The binder covered a largely helical face of CheX, a bacterial chemotaxis protein. This surface mixes exposed methionines and other nonpolar side chains with many glutamates, and the starting 70-residue minibinder laid two helices across it. The structures and outcomes described here were all computed, not measured.

Target sequence: MAKIKRVMAATLDRTQDYLRSEFGLNVTPQAPRAGDLEALELRGTTAVIGINGMIDLYVAFSFDMALLQRLYEQMTEGMEIGAEEAEEMKNATAGEIMNVVLGHCTLDLQDLDSEIINISPPNVMNLVKTVPRIKGAVFHLRSMATGHGAIDVYLIGPKALFSENLDYLN

Starting binder: SNEEEIEEEEMLLKVLIDKLELLIRLLIKIIRAGDTSRDAKVLIKMTIRRIIETIEEIIETIKRLIRRRQ

Predicted starting complex, target first:
């Protein structure tokens, strides 16, 4: 499997596994989509991680608000979180979900160059519809539907990194 | 204003402390599961790293608060 396809497959599989095993959700993956970045429409809350400074590749998790609320409630069960900080804690939850999934992906991808997977703090955006300022970028998307809404998993980067029938090699 | 900046830093500090609690609860859950697989070891390592990073952010936030109040 080409390196980019392996990254998407690992991220999808680990997201499904995490949602199923940790949160008990029924998860139905949907057909893959790709397009120019201008066609991308983000859901309610999006966490984005840039992968190393040598490749302009982003991984994004975009959550329907109801789904993220459900995940947040379970992750913070038993904690006392004031109403004034709740929105920022929900954002932190989105970032930690992404960190857990990508942490698992490092094992699936350990035969690849380790510089491809450099996990930095996620950047979280609420109600933002597009990812700004990547000229000529494309996205590859897999959606996962649950009873609480959907999550989109994106790889975003320059078109040369993604070819329709030829994936980025090393 | 300085007062607005102090309030923002105080809110950030409260969020960081709650985030630290979340990470510690996650780590305890992973450890209590007793899973010795490579998956579990990676997750433990990553969670510890995030805990350390969060503590560093807390320290820097406290330093900024001390500076702004004096």
């Amino acid at each position: 499997m080409a390196k980019i396809k392996r990254v998407m497959a690992a991220t999808l599989d680990r997201t499904q596994d995490y949602l199923r095993s940790e949160f008990g959700l029924n998860v139905t993956p949907q057909a893959p989509r790709a397009g120019d970045l201008e066609a991308l429409e983000l859901r309610g809350t999006t966490a984005v991680i840039g992968i190393n400074g040598m490749i302009d590749l982003y991984v994004a998790f975009s959550f329907d608000m109801a789904l993220l609320q459900r995940l947040y409630e379970q992750m913070t069960e038993g904690m006392e979180i004031g109403a004034e900080e709740a929105e920022e804690m929900k954002n932190a939850t989105a970032g930690e979900i992404m960190n857990v999934v990508l942490g698992h992906c490092t094992l699936d991808l350990q035969d690849l160059d380790s510089e491809i997977i450099n996990i930095s703090p996620p950047n979280v955006m609420n109600l933002v519809k597009t990812v700004p300022r990547i000229k000529g970028a494309v996205f590859h998307l897999r959606s996962m539907a649950t009873g609480h809404g959907a999550i989109d998993v994106y790889l975003i980067g320059p078109k040369a990194l993604f070819s329709e029938n030829l994936d980025y090699l090393n | 204003s300085n007062e607005e900046e102090i309030e923002e830093e105080e809110m950030l500090l409260k969020v960081l402390i709650d985030k630290l609690e979340l990470l510690i609860r996650l780590l305890i859950k992973i450890i209590r599961a007793g899973d010795t697989s490579r998956d579990a070891k990676v997750l433990i390592k990553m969670t510890i790293r995030r805990i350390i990073e969060t503590i560093e952010e807390i320290i820097e936030t406290i330093k900024r608060l001390i500076r702004r109040r004096q």

Each step mutated the working design, the best binder up to that point, and was compared with it.

## Step 1: K29Y/R38Y

The binder's Lys29 formed a salt bridge with target Glu22, while its Arg38 lay against Leu107 and hydrogen-bonded to Gln110. Replacing both with tyrosine was predicted to be strongly deleterious. No reliable binding mode emerged. Lost charge pairing or added bulk could have been responsible.

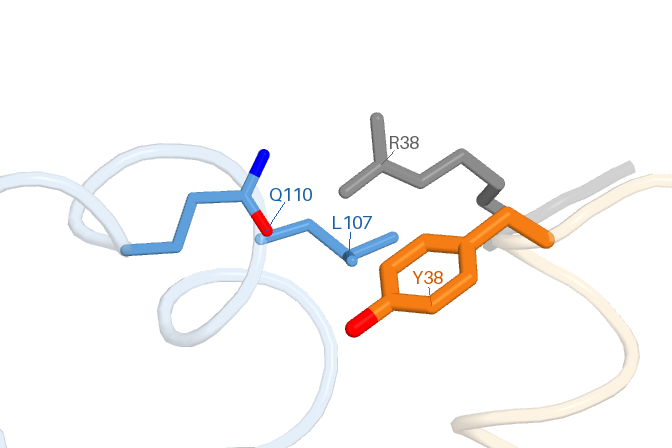
R38Y, overlaid on the earlier pose, near target Leu107 and Gln110, with the old side chain gray, the new one orange and the target blue. Here and below, any dashes link polar atoms that lie close in one sampled model; the text follows the consensus of the predictions, so the two can differ.

## Step 2: R49H

Arg49, on the binder's second helix, had no persistent contact with CheX. Histidine was predicted to be neutral and was not kept. It made no lasting contact either, suggesting that this position contributed little.

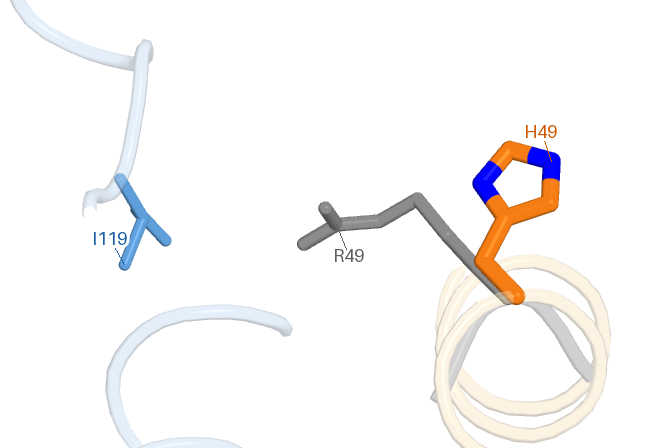
R49H with target Ile119.

## Step 3: D18L

The binder's Asp18 rested on target Met89, close to the like charge of Glu85. Leucine gave a better predicted binder, which became the working design. It packed against Met79, Ile81, Glu85 and Met89. Removing the repulsion and filling a nonpolar patch probably outweighed the loss of a salt bridge between binder Lys14 and target Glu84.

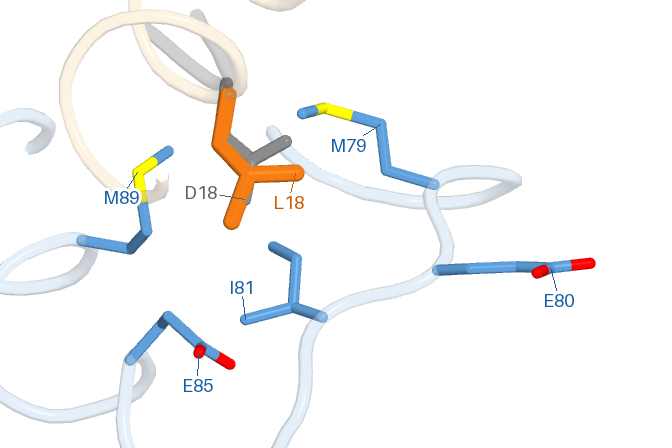
D18L among target Met79, Ile81, Glu85 and Met89.

## Step 4: K19V/L22I

In the working design, Lys19 touched target Ala92, and Leu22 sat among target Met75, Met79 and Met89. With valine and isoleucine, predicted affinity was far lower, and the binder could not be placed with confidence. Both replacements branch at the beta carbon, which may have suited the helix or its packing poorly.

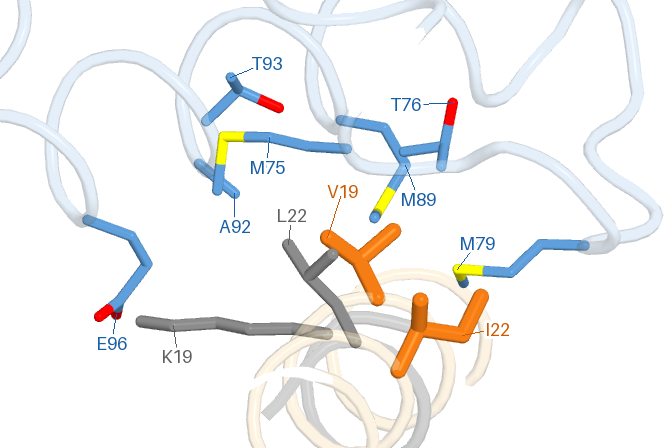
K19V/L22I, overlaid on the earlier pose, near target Met75, Met79, Met89 and Ala92.

## Step 5: L43E/M46V

On the binder's second helix, Leu43 contacted target Val100 and His104, and Met46 contacted Asn99 and Gly103. Glutamate and valine together were predicted to stabilize the complex and were carried forward. Glu43 kept both contacts and added a hydrogen bond to His104, Val46 touched only Asn99, and binder Leu26 gained contact with Met75. The new bond plausibly helped, although neither mutation was tested alone.

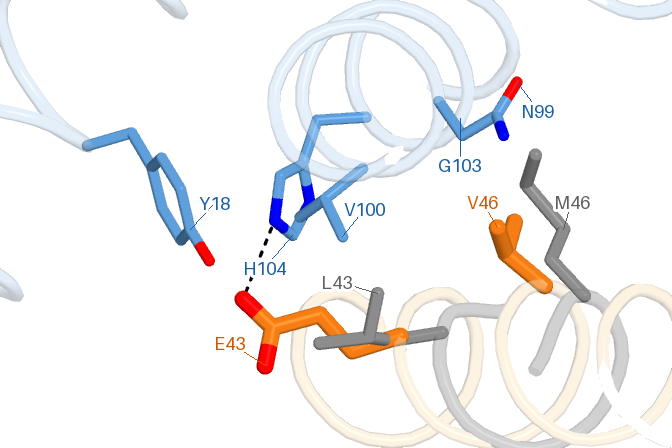
L43E/M46V with target Asn99, Val100, Gly103 and His104.

## Step 6: L18Y/K19W

Large aromatics replaced the binder's Leu18, which packed on target Met79, Ile81, Glu85 and Met89, and Lys19, which touched Ala92. The result was a much poorer predicted binder, with no dependable docked arrangement. Two adjacent rings may have been too much to accommodate against this surface.

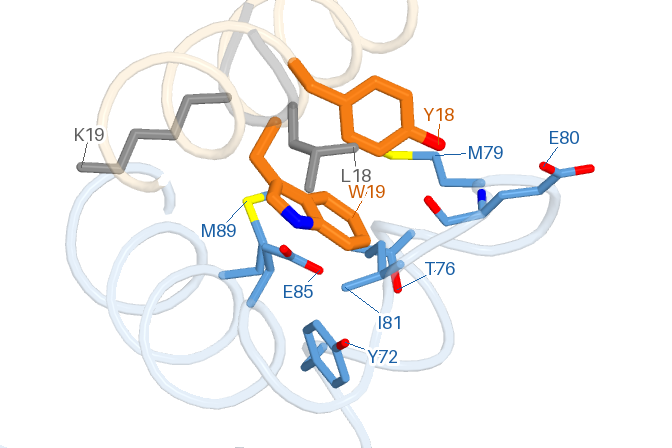
L18Y/K19W, overlaid on the earlier pose, near target Met79, Ile81, Glu85 and Met89.

## Step 7: K14E/L18I

The binder's Lys14 only grazed target Glu85, while Leu18 occupied the patch around Met79, Ile81 and Met89. The change to glutamate and isoleucine was predicted to be deleterious. Glu14 brought a negative charge close to Glu85, and Ile18 no longer reached Met79. Each may have undone part of the gain from step 3.

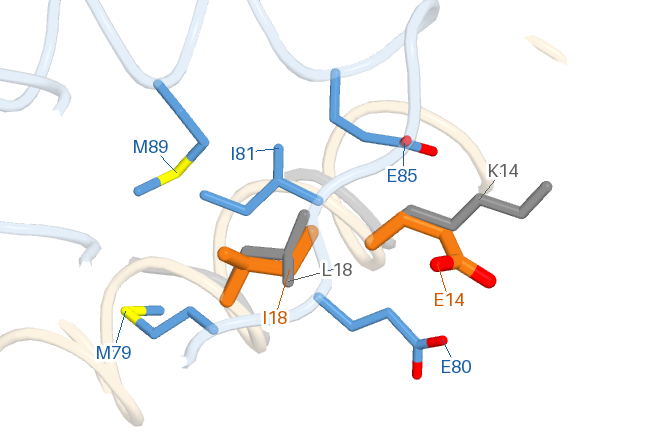
K14E/L18I with target Met79, Ile81, Glu85 and Met89.

## Step 8: E21K/V42M

Binder Glu21 leaned on target Met79, and Val42 fitted against Gly103 and Leu107. Lysine and methionine were predicted to destabilize the complex severely. Lys21 hydrogen-bonded to the backbone of Met75 and Glu77, but Met42 made no lasting contact. Binder Leu18 also lost Met79 and Ile81, and Arg25 lost its bond to Gly78. Perhaps the longer methionine could not fit over Gly103, though Lys21 may also have disturbed the packing.

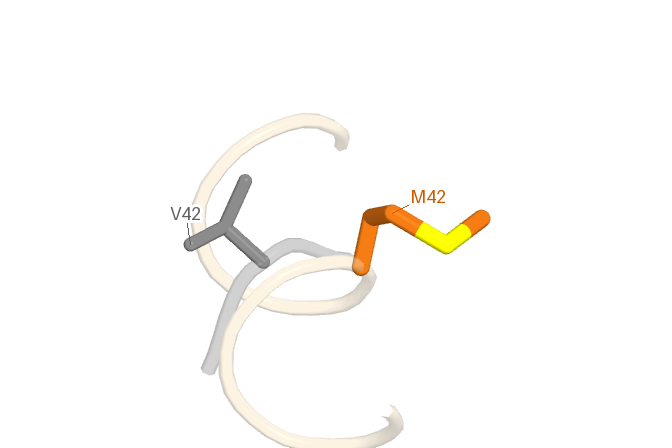
V42M, with the earlier binder overlaid on the new pose and no target residue near enough to draw.

## Step 9: L26S/E43L

The binder's Leu26, which touched target Met75, became serine, and Glu43, hydrogen-bonded to His104, reverted to leucine. Predicted affinity was lower. Ser26 did not engage the target, and Leu43 packed on Val100 and His104 without the hydrogen bond. Either loss could account for the decline.

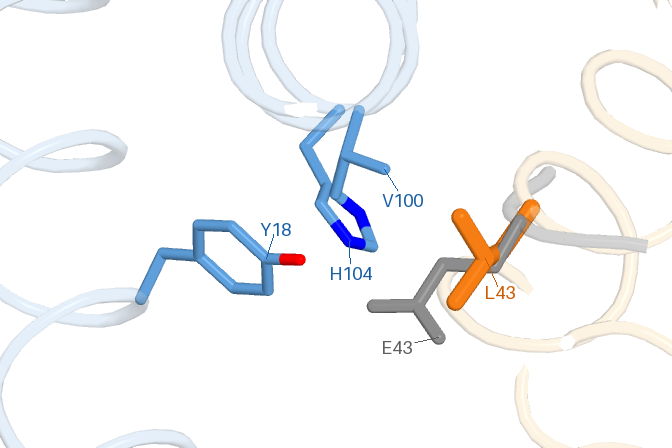
E43L with target Tyr18, Val100 and His104.

## Step 10: E5A

Glu5, near the binder's N-terminus, had no regular partner on CheX. Alanine was predicted to be highly deleterious. The binder shifted, and its Lys19 gained a salt bridge to target Glu88, while Arg25 lost its bond to Gly78 and Asp39 lost both Arg14 and His104. Ala5 made no contact either, so local interactions do not explain the shift.

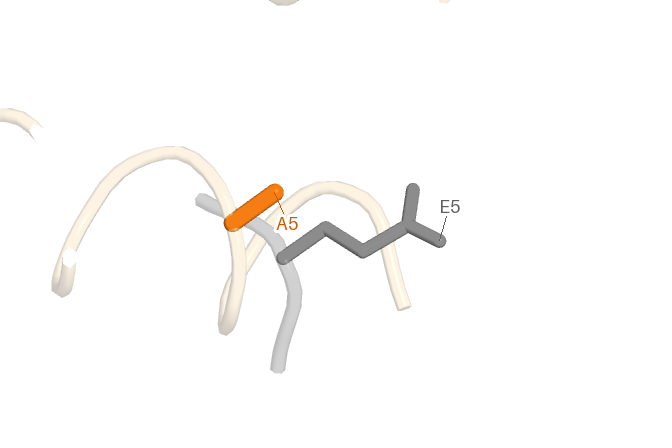
E5A, with the earlier binder overlaid on the new pose and no target residue within drawing range.

## Step 11: K14R/L22H

Arginine replaced the binder's Lys14, at the fringe of target Glu85, and histidine replaced Leu22, amid the three methionines. This made a far poorer predicted binder. Arg14 formed a salt bridge with Glu85, and His22 bonded to the Met75 backbone, but His22 lacked leucine's contact with Met89. Binder Lys19 and Leu26 also lost their packing. A polar ring was probably a poor match for the methionine cluster.

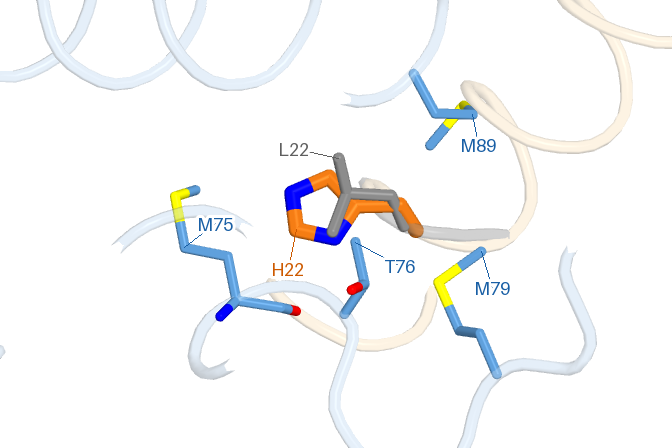
L22H with target Met75, Met79 and Met89.

## Step 12: M11H/R25K

The binder's Met11 lay against target Glu84 and Glu85, while Arg25 packed on Met79 and bonded to the backbone of Glu77 and Gly78. Histidine and lysine were predicted to be beneficial and entered the working design. His11 packed on Glu85 and Glu88 and hydrogen-bonded to the latter. Lys25 kept Met79 and bonded to the Met75 backbone instead. A hydrogen-bond donor may suit the glutamates better than methionine did, but the two contributions could not be separated.

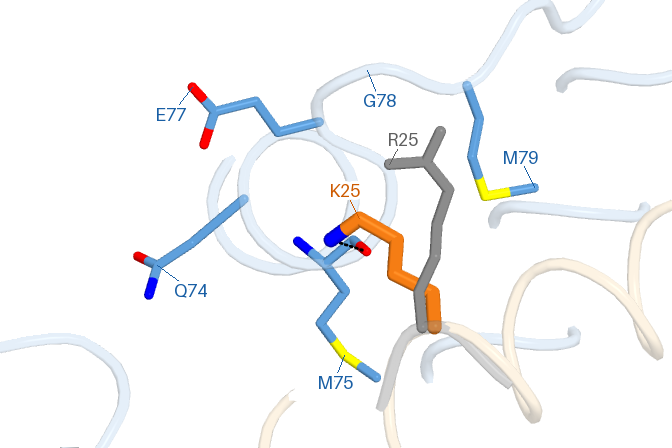
R25K with target Met75, Glu77, Gly78 and Met79.

## Step 13: V15M/E43D

Binder Val15 contacted target Glu85 and Glu88, and Glu43 spanned Val100 and His104. Methionine and aspartate were predicted to destabilize the complex. Met15 additionally reached Met89, while the shorter Asp43 kept the His104 bond but lost Val100. Binder His11 also lost Glu85, and Arg38 lost Gln110. Glutamate's extra length may matter, or Met15 may have crowded its neighbors.

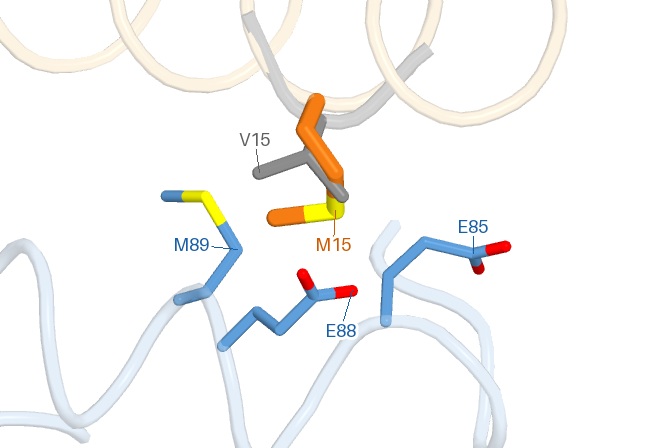
V15M with target Glu85, Glu88 and Met89.

## Step 14: E21F/L23Y

The binder's Glu21 touched target Met79, and Leu23 touched Glu96. Aromatics at both positions left predicted affinity essentially unchanged and were not adopted. Phe21 merely brushed Met79, and Tyr23 still rested on Glu96. Small gains and losses elsewhere apparently balanced out.

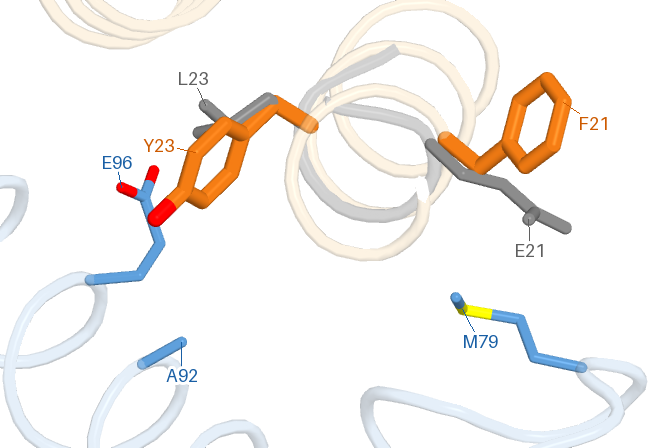
E21F/L23Y with target Met79, Ala92 and Glu96.

## Step 15: K19Y/L23E

Binder Lys19, against target Ala92, became tyrosine, and Leu23, against Glu96, became glutamate. The pair was predicted to be deleterious. Tyr19 kept Ala92, reached Val124 and hydrogen-bonded to Glu96, but Glu23 put a like charge beside that same glutamate. Repulsion, or the loss of lysine's positive charge, probably outweighed the added contacts.

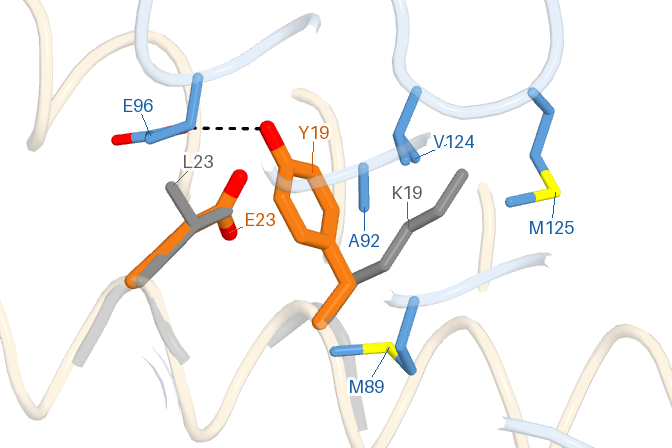
K19Y/L23E with target Ala92, Glu96 and Val124.

## Step 16: R50K

The binder's Arg50 packed on target Glu96 and Asn99, forming a salt bridge with the former. Lysine was predicted to be neutral and was not retained. It only skimmed Glu96, Asn99 and Pro122, while binder Asp39 and Val46 gained backbone hydrogen bonds to His104 and Asn99. The salt bridge seemed dispensable, at least with the positive charge preserved.

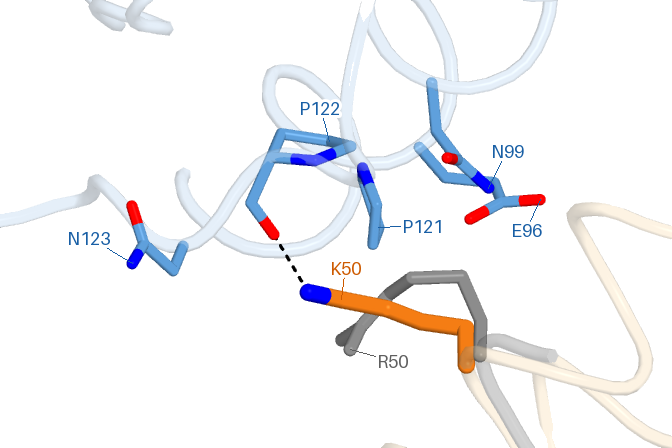
R50K with target Glu96, Asn99 and Pro122.

## Step 17: R38E

Binder Arg38 lay on target Leu107 and hydrogen-bonded to Gln110. Reversing its charge made little difference to predicted affinity, and arginine stayed. Glu38 kept the Leu107 contact without the hydrogen bond. Losing that bond was therefore unlikely to explain step 1, leaving tyrosine's bulk or the Lys29 mutation as likelier causes.

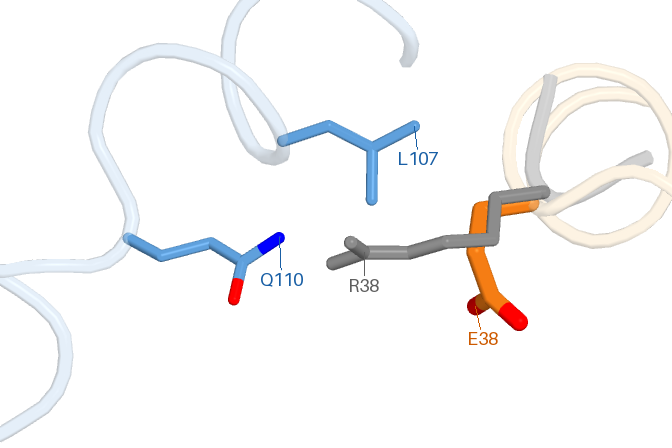
R38E with target Leu107 and Gln110.

## Step 18: L18H/L22Y

The binder's Leu18 touched target Ile81, Glu85 and Met89, and Leu22 touched all three methionines. Histidine and tyrosine gave a much poorer predicted binder. His18 kept Ile81 and Met89, while Tyr22 kept only Met75 and hydrogen-bonded to the target's Tyr18. The binder shifted, and its His11 lost Glu85 and Glu88. Rigid, polar rings apparently could not reproduce the leucines' fit.

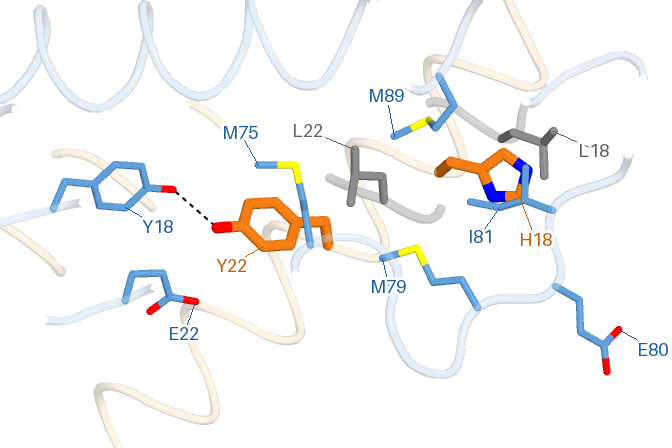
L18H/L22Y with target Tyr18, Met75, Met79, Ile81 and Met89.

## Step 19: I17L/I28V

Neither Ile17 nor Ile28 of the binder consistently touched CheX. Leucine and valine were predicted to be neutral and were not kept. Both stayed out of the interface, as might be expected for conservative changes at these positions.

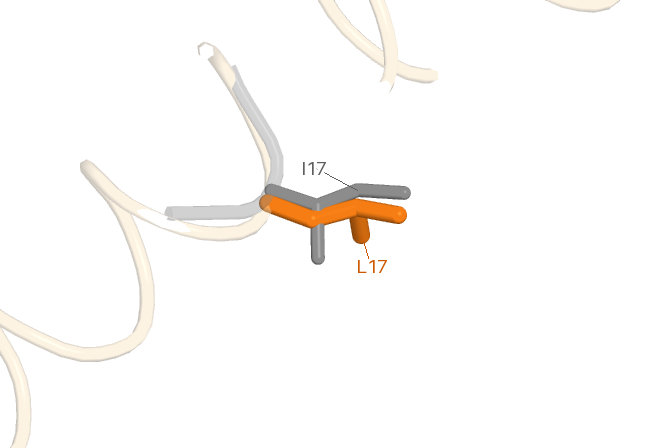
I17L, with no target residue close enough to show.

## The final design

The best design came from step 12 and carried M11H/D18L/R25K/L43E/M46V. It was a far better predicted binder than the start, with a confidently modelled interface.

Final binder: SNEEEIEEEEHLLKVLILKLELLIKLLIKIIRAGDTSRDAKVEIKVTIRRIIETIEEIIETIKRLIRRRQ

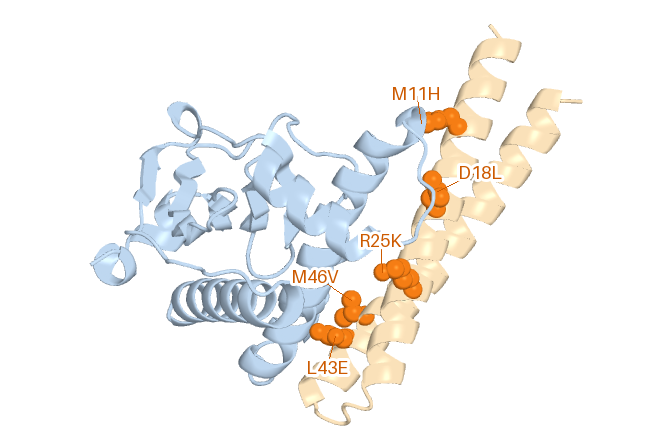
The final complex, with the target pale blue, the binder pale orange and the mutated side chains as orange spheres.

## What CheX wants from a binder

The predictions favor leucines at binder positions 18, 22 and 26, covering target Met75, Met79, Ile81 and Met89. Every variant that replaced one of these leucines fared worse, although each also carried a second mutation.

Around that core, they favor hydrogen-bond donors and positive charges: His11 and Lys14 by target Glu88 and Glu85, Lys25 by the Met75 backbone, and Lys29 by Glu22. Acidic side chains at binder positions 14, 18 and 23 are best avoided, since they sit beside target Glu85 or Glu96.

On the second helix, the favored arrangement has compact valines at 42 and 46, Asp39 paired with target Arg14, and a glutamate at 43 long enough to touch Val100 while bonding to His104. Positions 38, 49 and 50 tolerated the single substitutions tried. Bulky or polar rings at 18 and 22 are disfavored, and Glu5 is worth keeping, since its replacement was predicted to be costly even without a direct target contact.